# Reading a nanobody interface, change by change

The target is a maltose O-acetyltransferase domain protein from Lactobacillaceae: MTILNNVLIGMEKRGKRAGIPLIGSKVHIASGAVIVGKVKIGNNVLIAANSFVNFDVPDNSIVIGNKIIKNDKATDSYI

The starting binder is a nanobody (VHH): EVQLVESGGGVVQPGGSLRLSCVASRIGYRFGLMAWYRQTPGNQRDWLATILKDGDADYADSVKGRFTVSRDNAKNTVYLQMNSLRPEDTALYYCRDELTAYWGQGTLVTVSS

A model of the two together, with the target as the first chain:
Amino acid sequence: MTILNNVLIGMEKRGKRAGIPLIGSKVHIASGAVIVGKVKIGNNVLIAANSFVNFDVPDNSIVIGNKIIKNDKATDSYI
Amino acid sequence: EVQLVESGGGVVQPGGSLRLSCVASRIGYRFGLMAWYRQTPGNQRDWLATILKDGDADYADSVKGRFTVSRDNAKNTVYLQMNSLRPEDTALYYCRDELTAYWGQGTLVTVSS
Repeated sequence: MTILNNVLIGMEKRGKRAGIPLIGSKVHIASGAVIVGKVKIGNNVLIAANSFVNFDVPDNSIVIGNKIIKNDKATDSYI
Repeated sequence: EVQLVESGGGVVQPGGSLRLSCVASRIGYRFGLMAWYRQTPGNQRDWLATILKDGDADYADSVKGRFTVSRDNAKNTVYLQMNSLRPEDTALYYCRDELTAYWGQGTLVTVSS
């Protein structure tokens, strides 16, 4: 897992997503991204800068903002 | 401290083509994951395309088949080739570095008769 500057990985206190994130292998989290609550981040995932993630992300994904793009090479460009 | 600079916008007739360019202001800045967006007045910026370092690209359905993103890593430049332009493609076009969240200033594309 690679985390760039100003990333927040945090707990949610209320709601159906109360809890902390579970994060898989080969995850790259770019600057200013926020991942909060009881969500599952799969394997081989890139989370683009300033994305806000309060949803599950499947394996082999690029997250841009709140959009998921499936991509088998998600982390290859940044490792 | 890095600025992205878009260019290549202009006025074009429906059915026409334009090629946009995006460069970094800092010499030696390496582009990673890059994207193109566009914005019409009163709306949020819409994602159009993303390109990986190796050239693998993904597109929004609204532009798939008409727009092609490409890159020249030796020139540290990203391109958006826009074909079969329509009046609804009129917008301010931006490039963005998806790892650092840097935006360019935008280049205006106007498609009108």

The site combines strand residues of the target, including hydrophobic L46, I62, I64 and I69, with loops bearing S31, A49, K73, S77 and Y78. The nanobody meets it with all three CDR loops and framework residue W47. Numbering is sequential along each chain, rather than by an antibody scheme.

All structures here are computed, and each outcome reflects how the predicted interface scores, so nothing is measured. Every change is in the binder, and each mutant is compared with the template, the best design so far.

## L33M

What happens when a branched leucine in CDR1 becomes a flexible methionine?

Result: The mutant ranks about level with the template, which stays. L33 lies against target Y78 and makes a backbone hydrogen bond to it. M33 instead reaches target L46, I62 and I64, apparently an even exchange.

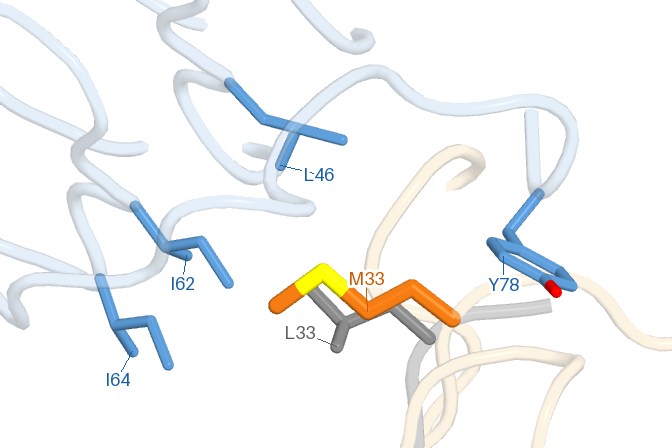
L33M beside target L46, I62, I64 and Y78, with the old side chain gray, the new one orange and target residues blue. In every panel, a dashed line is a polar contact in that particular model; the description keeps to bonds found in a majority of the models.

## E98Q and T100N

How does CDR3 respond to two amides, one replacing an acid?

Result: The score is essentially unmoved, and neither change is kept. Q98 retains the backbone hydrogen bond to target A49, which needs no side-chain charge, but leaves I64. N100, like the threonine, only grazes the target.

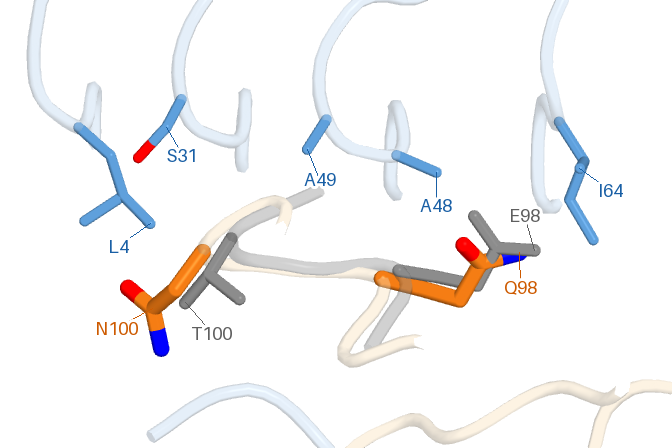
E98Q and T100N with target L4, S31, A49 and I64.

## K53N

Does it matter if CDR2 trades a lysine for a short, neutral asparagine?

Result: The two designs rank about equally, so K53 stays. The lysine touches target S77 and bonds to it through the backbone. N53 touches both S77 and Y78, moving its backbone bond to Y78. The positive charge seems dispensable.

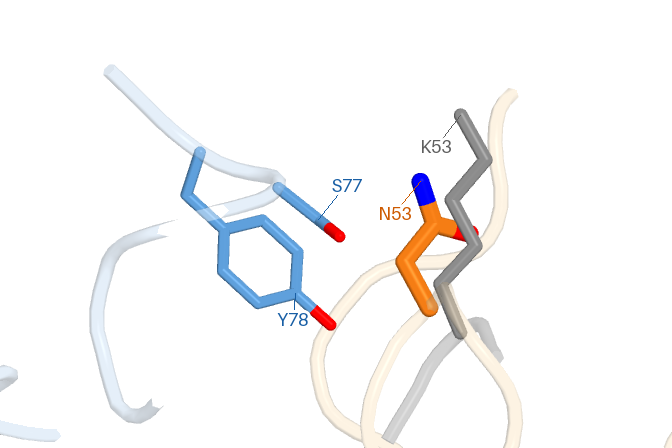
K53N with target S77 and Y78.

## G32L and L33I

What follows from filling out a CDR1 glycine and moving its neighbor's branch point?

Result: This is a poorer predicted binder. In the template, G32 skims target Y78 and L33 bonds to it. The mutant cannot be placed reliably, so no new contacts are available to explain the drop.

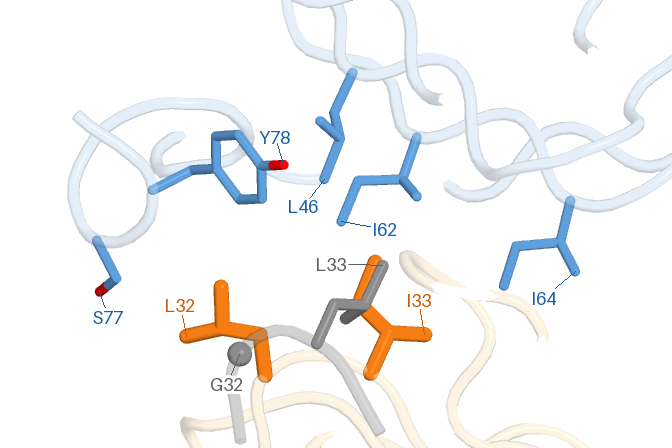
G32L and L33I with target L46, I62, I64 and Y78.

## R96M and T100H

Suppose CDR3 gives up an arginine for methionine and a threonine for histidine?

Result: The mutant ranks higher and becomes the template. Both positions remain peripheral, 96 near target A49 and N50, and 100 now near L4 and S31. Elsewhere, binder L52 gains contact with target I62 and S77, and binder E98 with target A48, while hydrogen bonds to target Y78 and N71 disappear. The benefit may be indirect, and neither change can claim it alone.

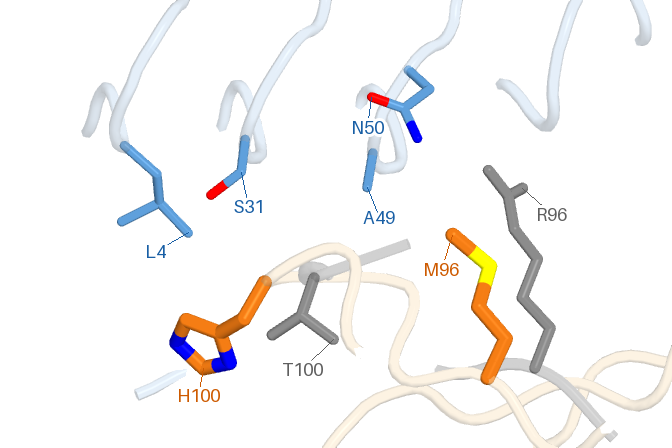
R96M and T100H with target L4, S31, A49 and N50.

## L52H and A101L

How do a polar ring in CDR2 and a larger hydrophobe in CDR3 fare?

Result: The pair is far inferior by the score, with no dependable pose. L52 had rested on target I62 and S77, while A101 hardly reached S31, A49 and N50. Lost hydrophobic packing and added bulk are both possible causes.

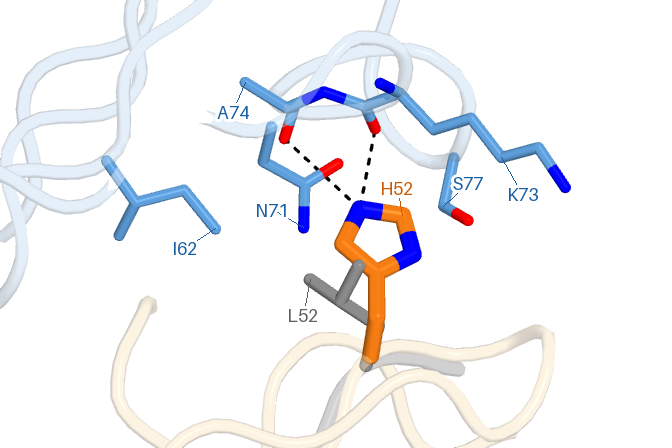
L52H with target I62, N71, K73 and S77.

## D97E and L99A

What if one CDR3 side chain grows while another shrinks?

Result: The mutant ranks lower. E97 gains a hydrogen bond to target Y78. A99 still touches Y78 and bonds to H28 through its backbone, but loses leucine's contact with target L46 and its bonds to S31. Those losses may outweigh the gains.

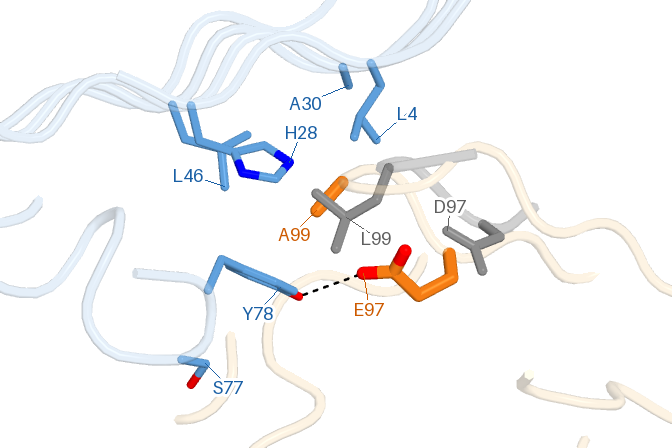
D97E and L99A with target H28, A30, L46 and Y78.

## E98Y and H100N

What does moving the ring from position 100 to 98 in CDR3 do?

Result: Predicted binding falls steeply, and the pose becomes uncertain. E98 had fitted against target A48 and bonded to the A49 backbone. Since an earlier mutant tolerated the peripheral N100, the bulky tyrosine is the likelier cause, though it is not tested alone.

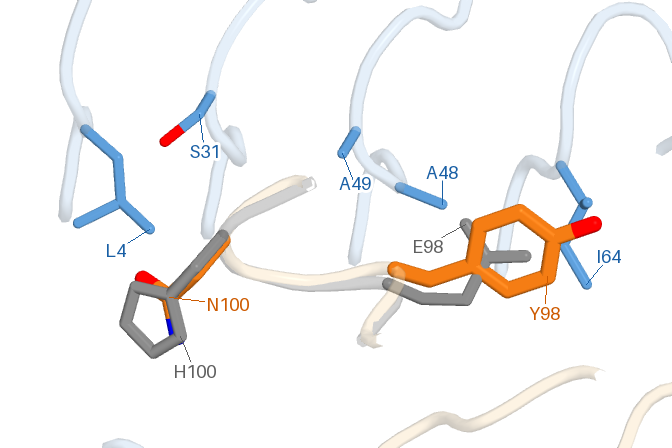
E98Y and H100N with target S31, A48, A49 and I64.

## G32T and K53Q

Where do neutral polar side chains in CDR1 and CDR2 leave the design?

Result: It is inferior by the score. T32 gains packing on target Y78, but Q53 loses lysine's packing and backbone bond at S77, and binder L52 leaves that serine too. Loosening this part of the interface may be the cost.

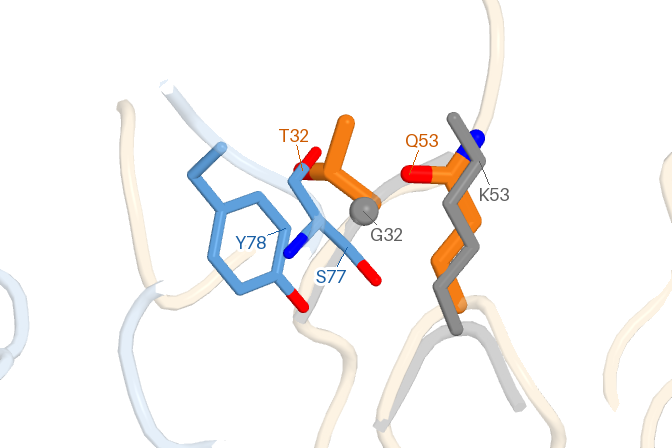
G32T and K53Q with target S77 and Y78.

## D58W and L99E

What if CDR2 loses an acid to tryptophan while CDR3 gains one?

Result: A poorer predicted binder emerges. W58 extends aspartate's contact with target I69 to I62 and N71, although binder W47 loses I69. E99 keeps the bonds to target S31 but leaves L46. A carboxylate plausibly suits that hydrophobic neighbor poorly.

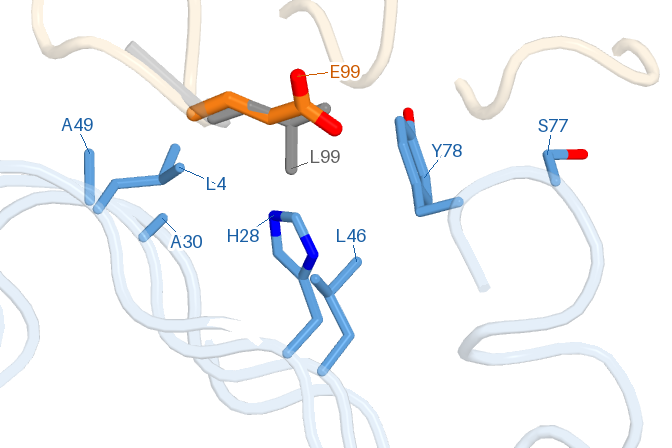
L99E with target L4, H28, L46 and Y78.

## L99F and A101G

How does CDR3 take a phenyl ring together with a glycine?

Result: The mutant ranks below the template. F99 adds target L4 and H28 to leucine's partners, L46 and Y78, but keeps only part of the hydrogen bonding to S31. G101 hardly touches the target and might loosen the loop. Broader contact does not guarantee a gain.

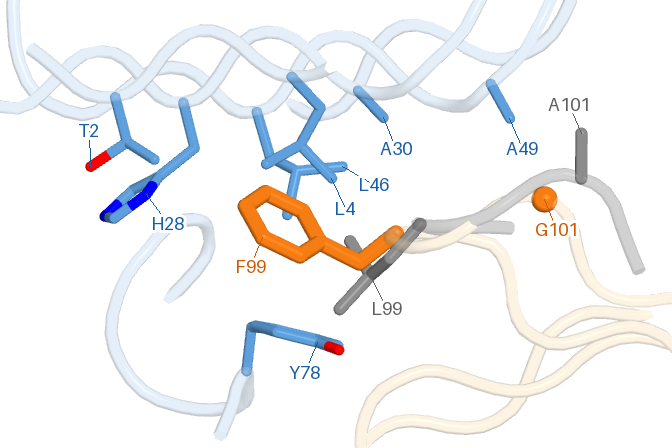
L99F and A101G with target L4, H28, L46 and Y78.

## H100Y

Does swapping one CDR3 ring for another make a difference?

Result: The score barely shifts, and H100 stays. Y100 settles against target L4, which histidine only brushes, while binder L52 loses target S77. This edge position appears permissive.

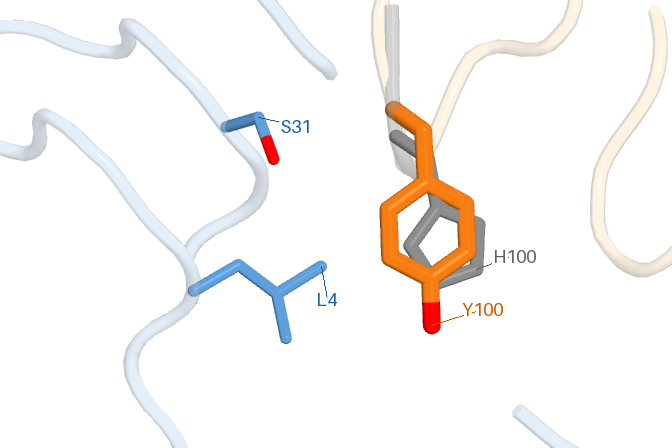
H100Y with target L4 and S31.

## L33Y and L99M

What comes of replacing a CDR1 leucine with tyrosine and a CDR3 leucine with methionine?

Result: The combination is inferior by the score. Y33 keeps target L46, adds A74, S77 and Y78, and bonds to the A74 backbone. M99 preserves leucine's contacts and adds target L4 and A30. These richer contacts do not explain the decline.

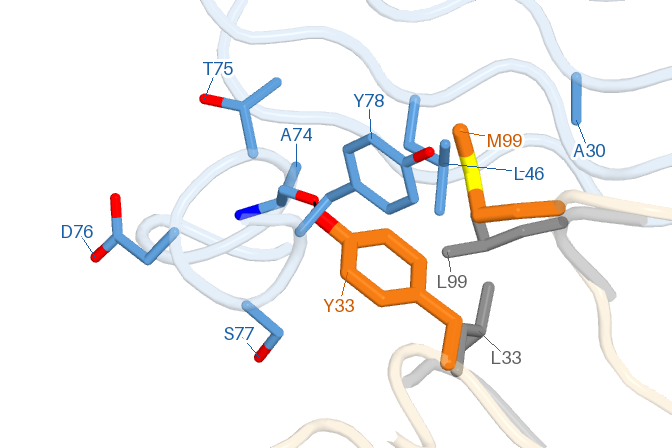
L33Y and L99M with target A30, L46, A74 and Y78.

## L33I and A101G

What happens with isoleucine in CDR1 and glycine in CDR3?

Result: This mutant ranks lower. I33 adds target I62 to leucine's contact with L46, and G101 remains marginal, so contacts offer little explanation. Each change has already appeared in another lower-ranked pair, leaving both suspect.

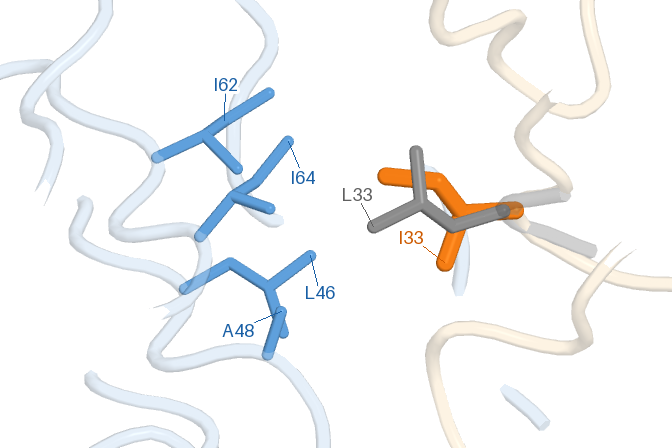
L33I with target L46, A48, I62 and I64.

## L99Y

What does a tyrosine in CDR3 do on its own?

Result: It gives a far better predicted binder, the new template. Y99 retains leucine's packing on target L46 and Y78 and its bonds to S31. It also reaches L4 and H28, and forms a hydrogen bond to H28. Binder R30 and L33 now engage target Y78 as well.

The ring and hydroxyl seem to suit a hydrophobic patch with a polar rim. F99 reached the same residues without the H28 bond, which hints that the hydroxyl matters, although A101G clouds that comparison.

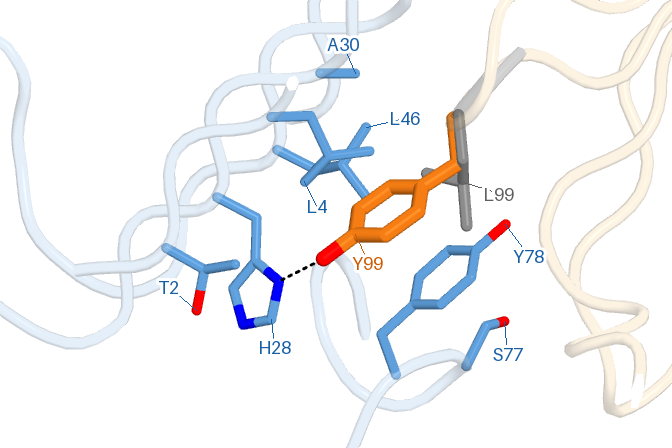
L99Y with target L4, H28, L46 and Y78.

## L33G and D58T

How does the design respond to glycine in CDR1 and threonine in CDR2?

Result: It ranks far lower, without a trustworthy pose. Glycine removes the side chain that lay against target L46 and Y78, a plausible cause. The loss of D58, which touched target I69, may also contribute.

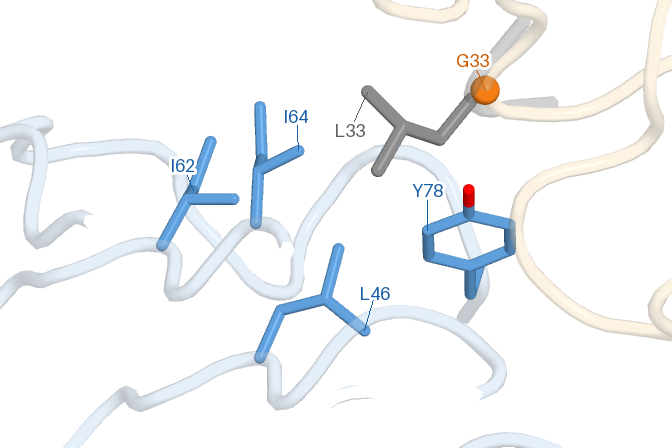
L33G with target L46, I62, I64 and Y78.

## L33W and E98I

What about tryptophan in CDR1, paired with isoleucine in CDR3?

Result: The mutant is greatly inferior by the score, and its placement is unresolved. Tryptophan may crowd leucine's space by target L46 and Y78. Alternatively, branched I98 may disturb glutamate's fit against target A48, I64 and the A49 backbone.

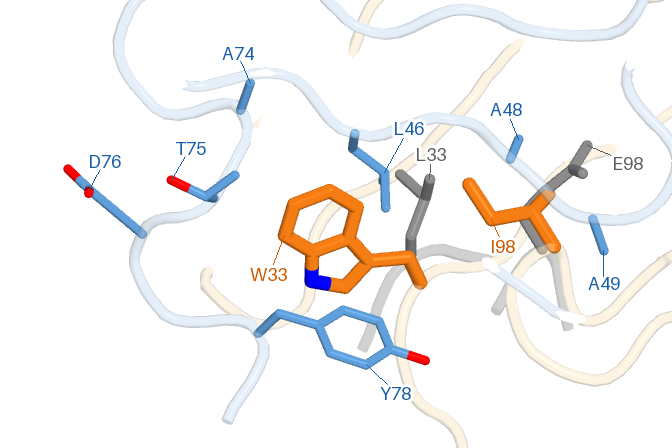
L33W and E98I with target L46, A48, A49 and Y78.

## L52Q and Y99G

Suppose CDR2 takes a glutamine and CDR3 a glycine?

Result: This is a much poorer predicted binder. Q52 touches target I62 and bonds to N71, both of which leucine only skims in this template. G99 makes backbone bonds to target H28 and Y78, but loses all the ring's packing and the S31 bonds. That loss probably dominates, consistent with the single change L99Y.

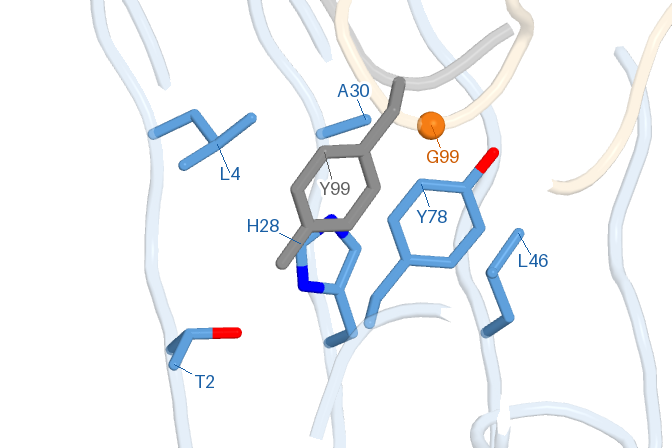
Y99G with target L4, H28, L46 and Y78.

## L33V and D58F

How do a smaller hydrophobe in CDR1 and a phenyl ring in CDR2 fare?

Result: The mutant is superior by the score and becomes the template. V33 preserves leucine's packing on target L46 and Y78 and the backbone bond to Y78. F58 covers target I69 and N71, where aspartate touched only I69. A ring plausibly suits that isoleucine, but the two changes share the credit.

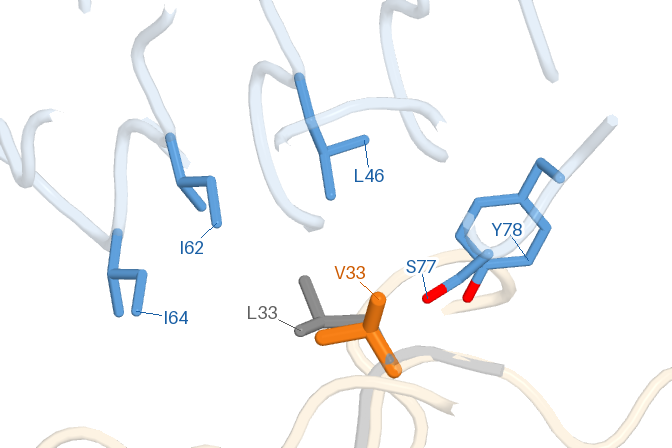
L33V with target L46, I62, I64 and Y78.

## The design at the end

The best design overall carries L33V, D58F, R96M, L99Y and T100H: EVQLVESGGGVVQPGGSLRLSCVASRIGYRFGVMAWYRQTPGNQRDWLATILKDGDAFYADSVKGRFTVSRDNAKNTVYLQMNSLRPEDTALYYCMDEYHAYWGQGTLVTVSS

It ranks far above the starting nanobody, and its interface is predicted with confidence. Whether it really binds is unknown.

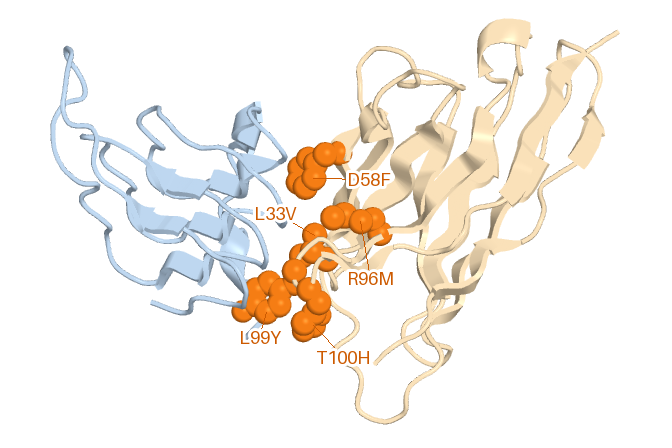
The final complex, with the target pale blue, the binder pale orange and side chains that differ from the start as orange spheres.

## What this target wants from a binder

Above all, the predictions favor tyrosine at binder position 99, lying against target L4, H28, L46 and Y78 and hydrogen bonding to H28 and S31. Beside it, E98 bonds to the target A49 backbone; glutamine is tolerated there in one paired mutant.

At position 33 they favor a modest aliphatic side chain by target L46 and Y78. Valine, leucine and methionine all serve, although both isoleucine mutants rank lower. Binder W47, T50, L52 and F58 cover the target's hydrophobic I62, I64 and I69.

Polar contacts complete the modelled interface. Binder R30 bonds to the target Y78 backbone, the backbone of binder K53 bonds to target S77, and binder D54 and D56 form salt bridges with target K73. Of these binder positions, only 53 was varied. Position 100 accepts several side chains.

The predictions argue against small or acidic residues at 99, glycine or large rings at 33, bulky hydrophobes at 98, polar replacements at 52, and replacing G32 or A101. These warnings come from paired changes and remain tentative. Extra contacts alone are a poor guide, since several mutants gain them and still rank lower.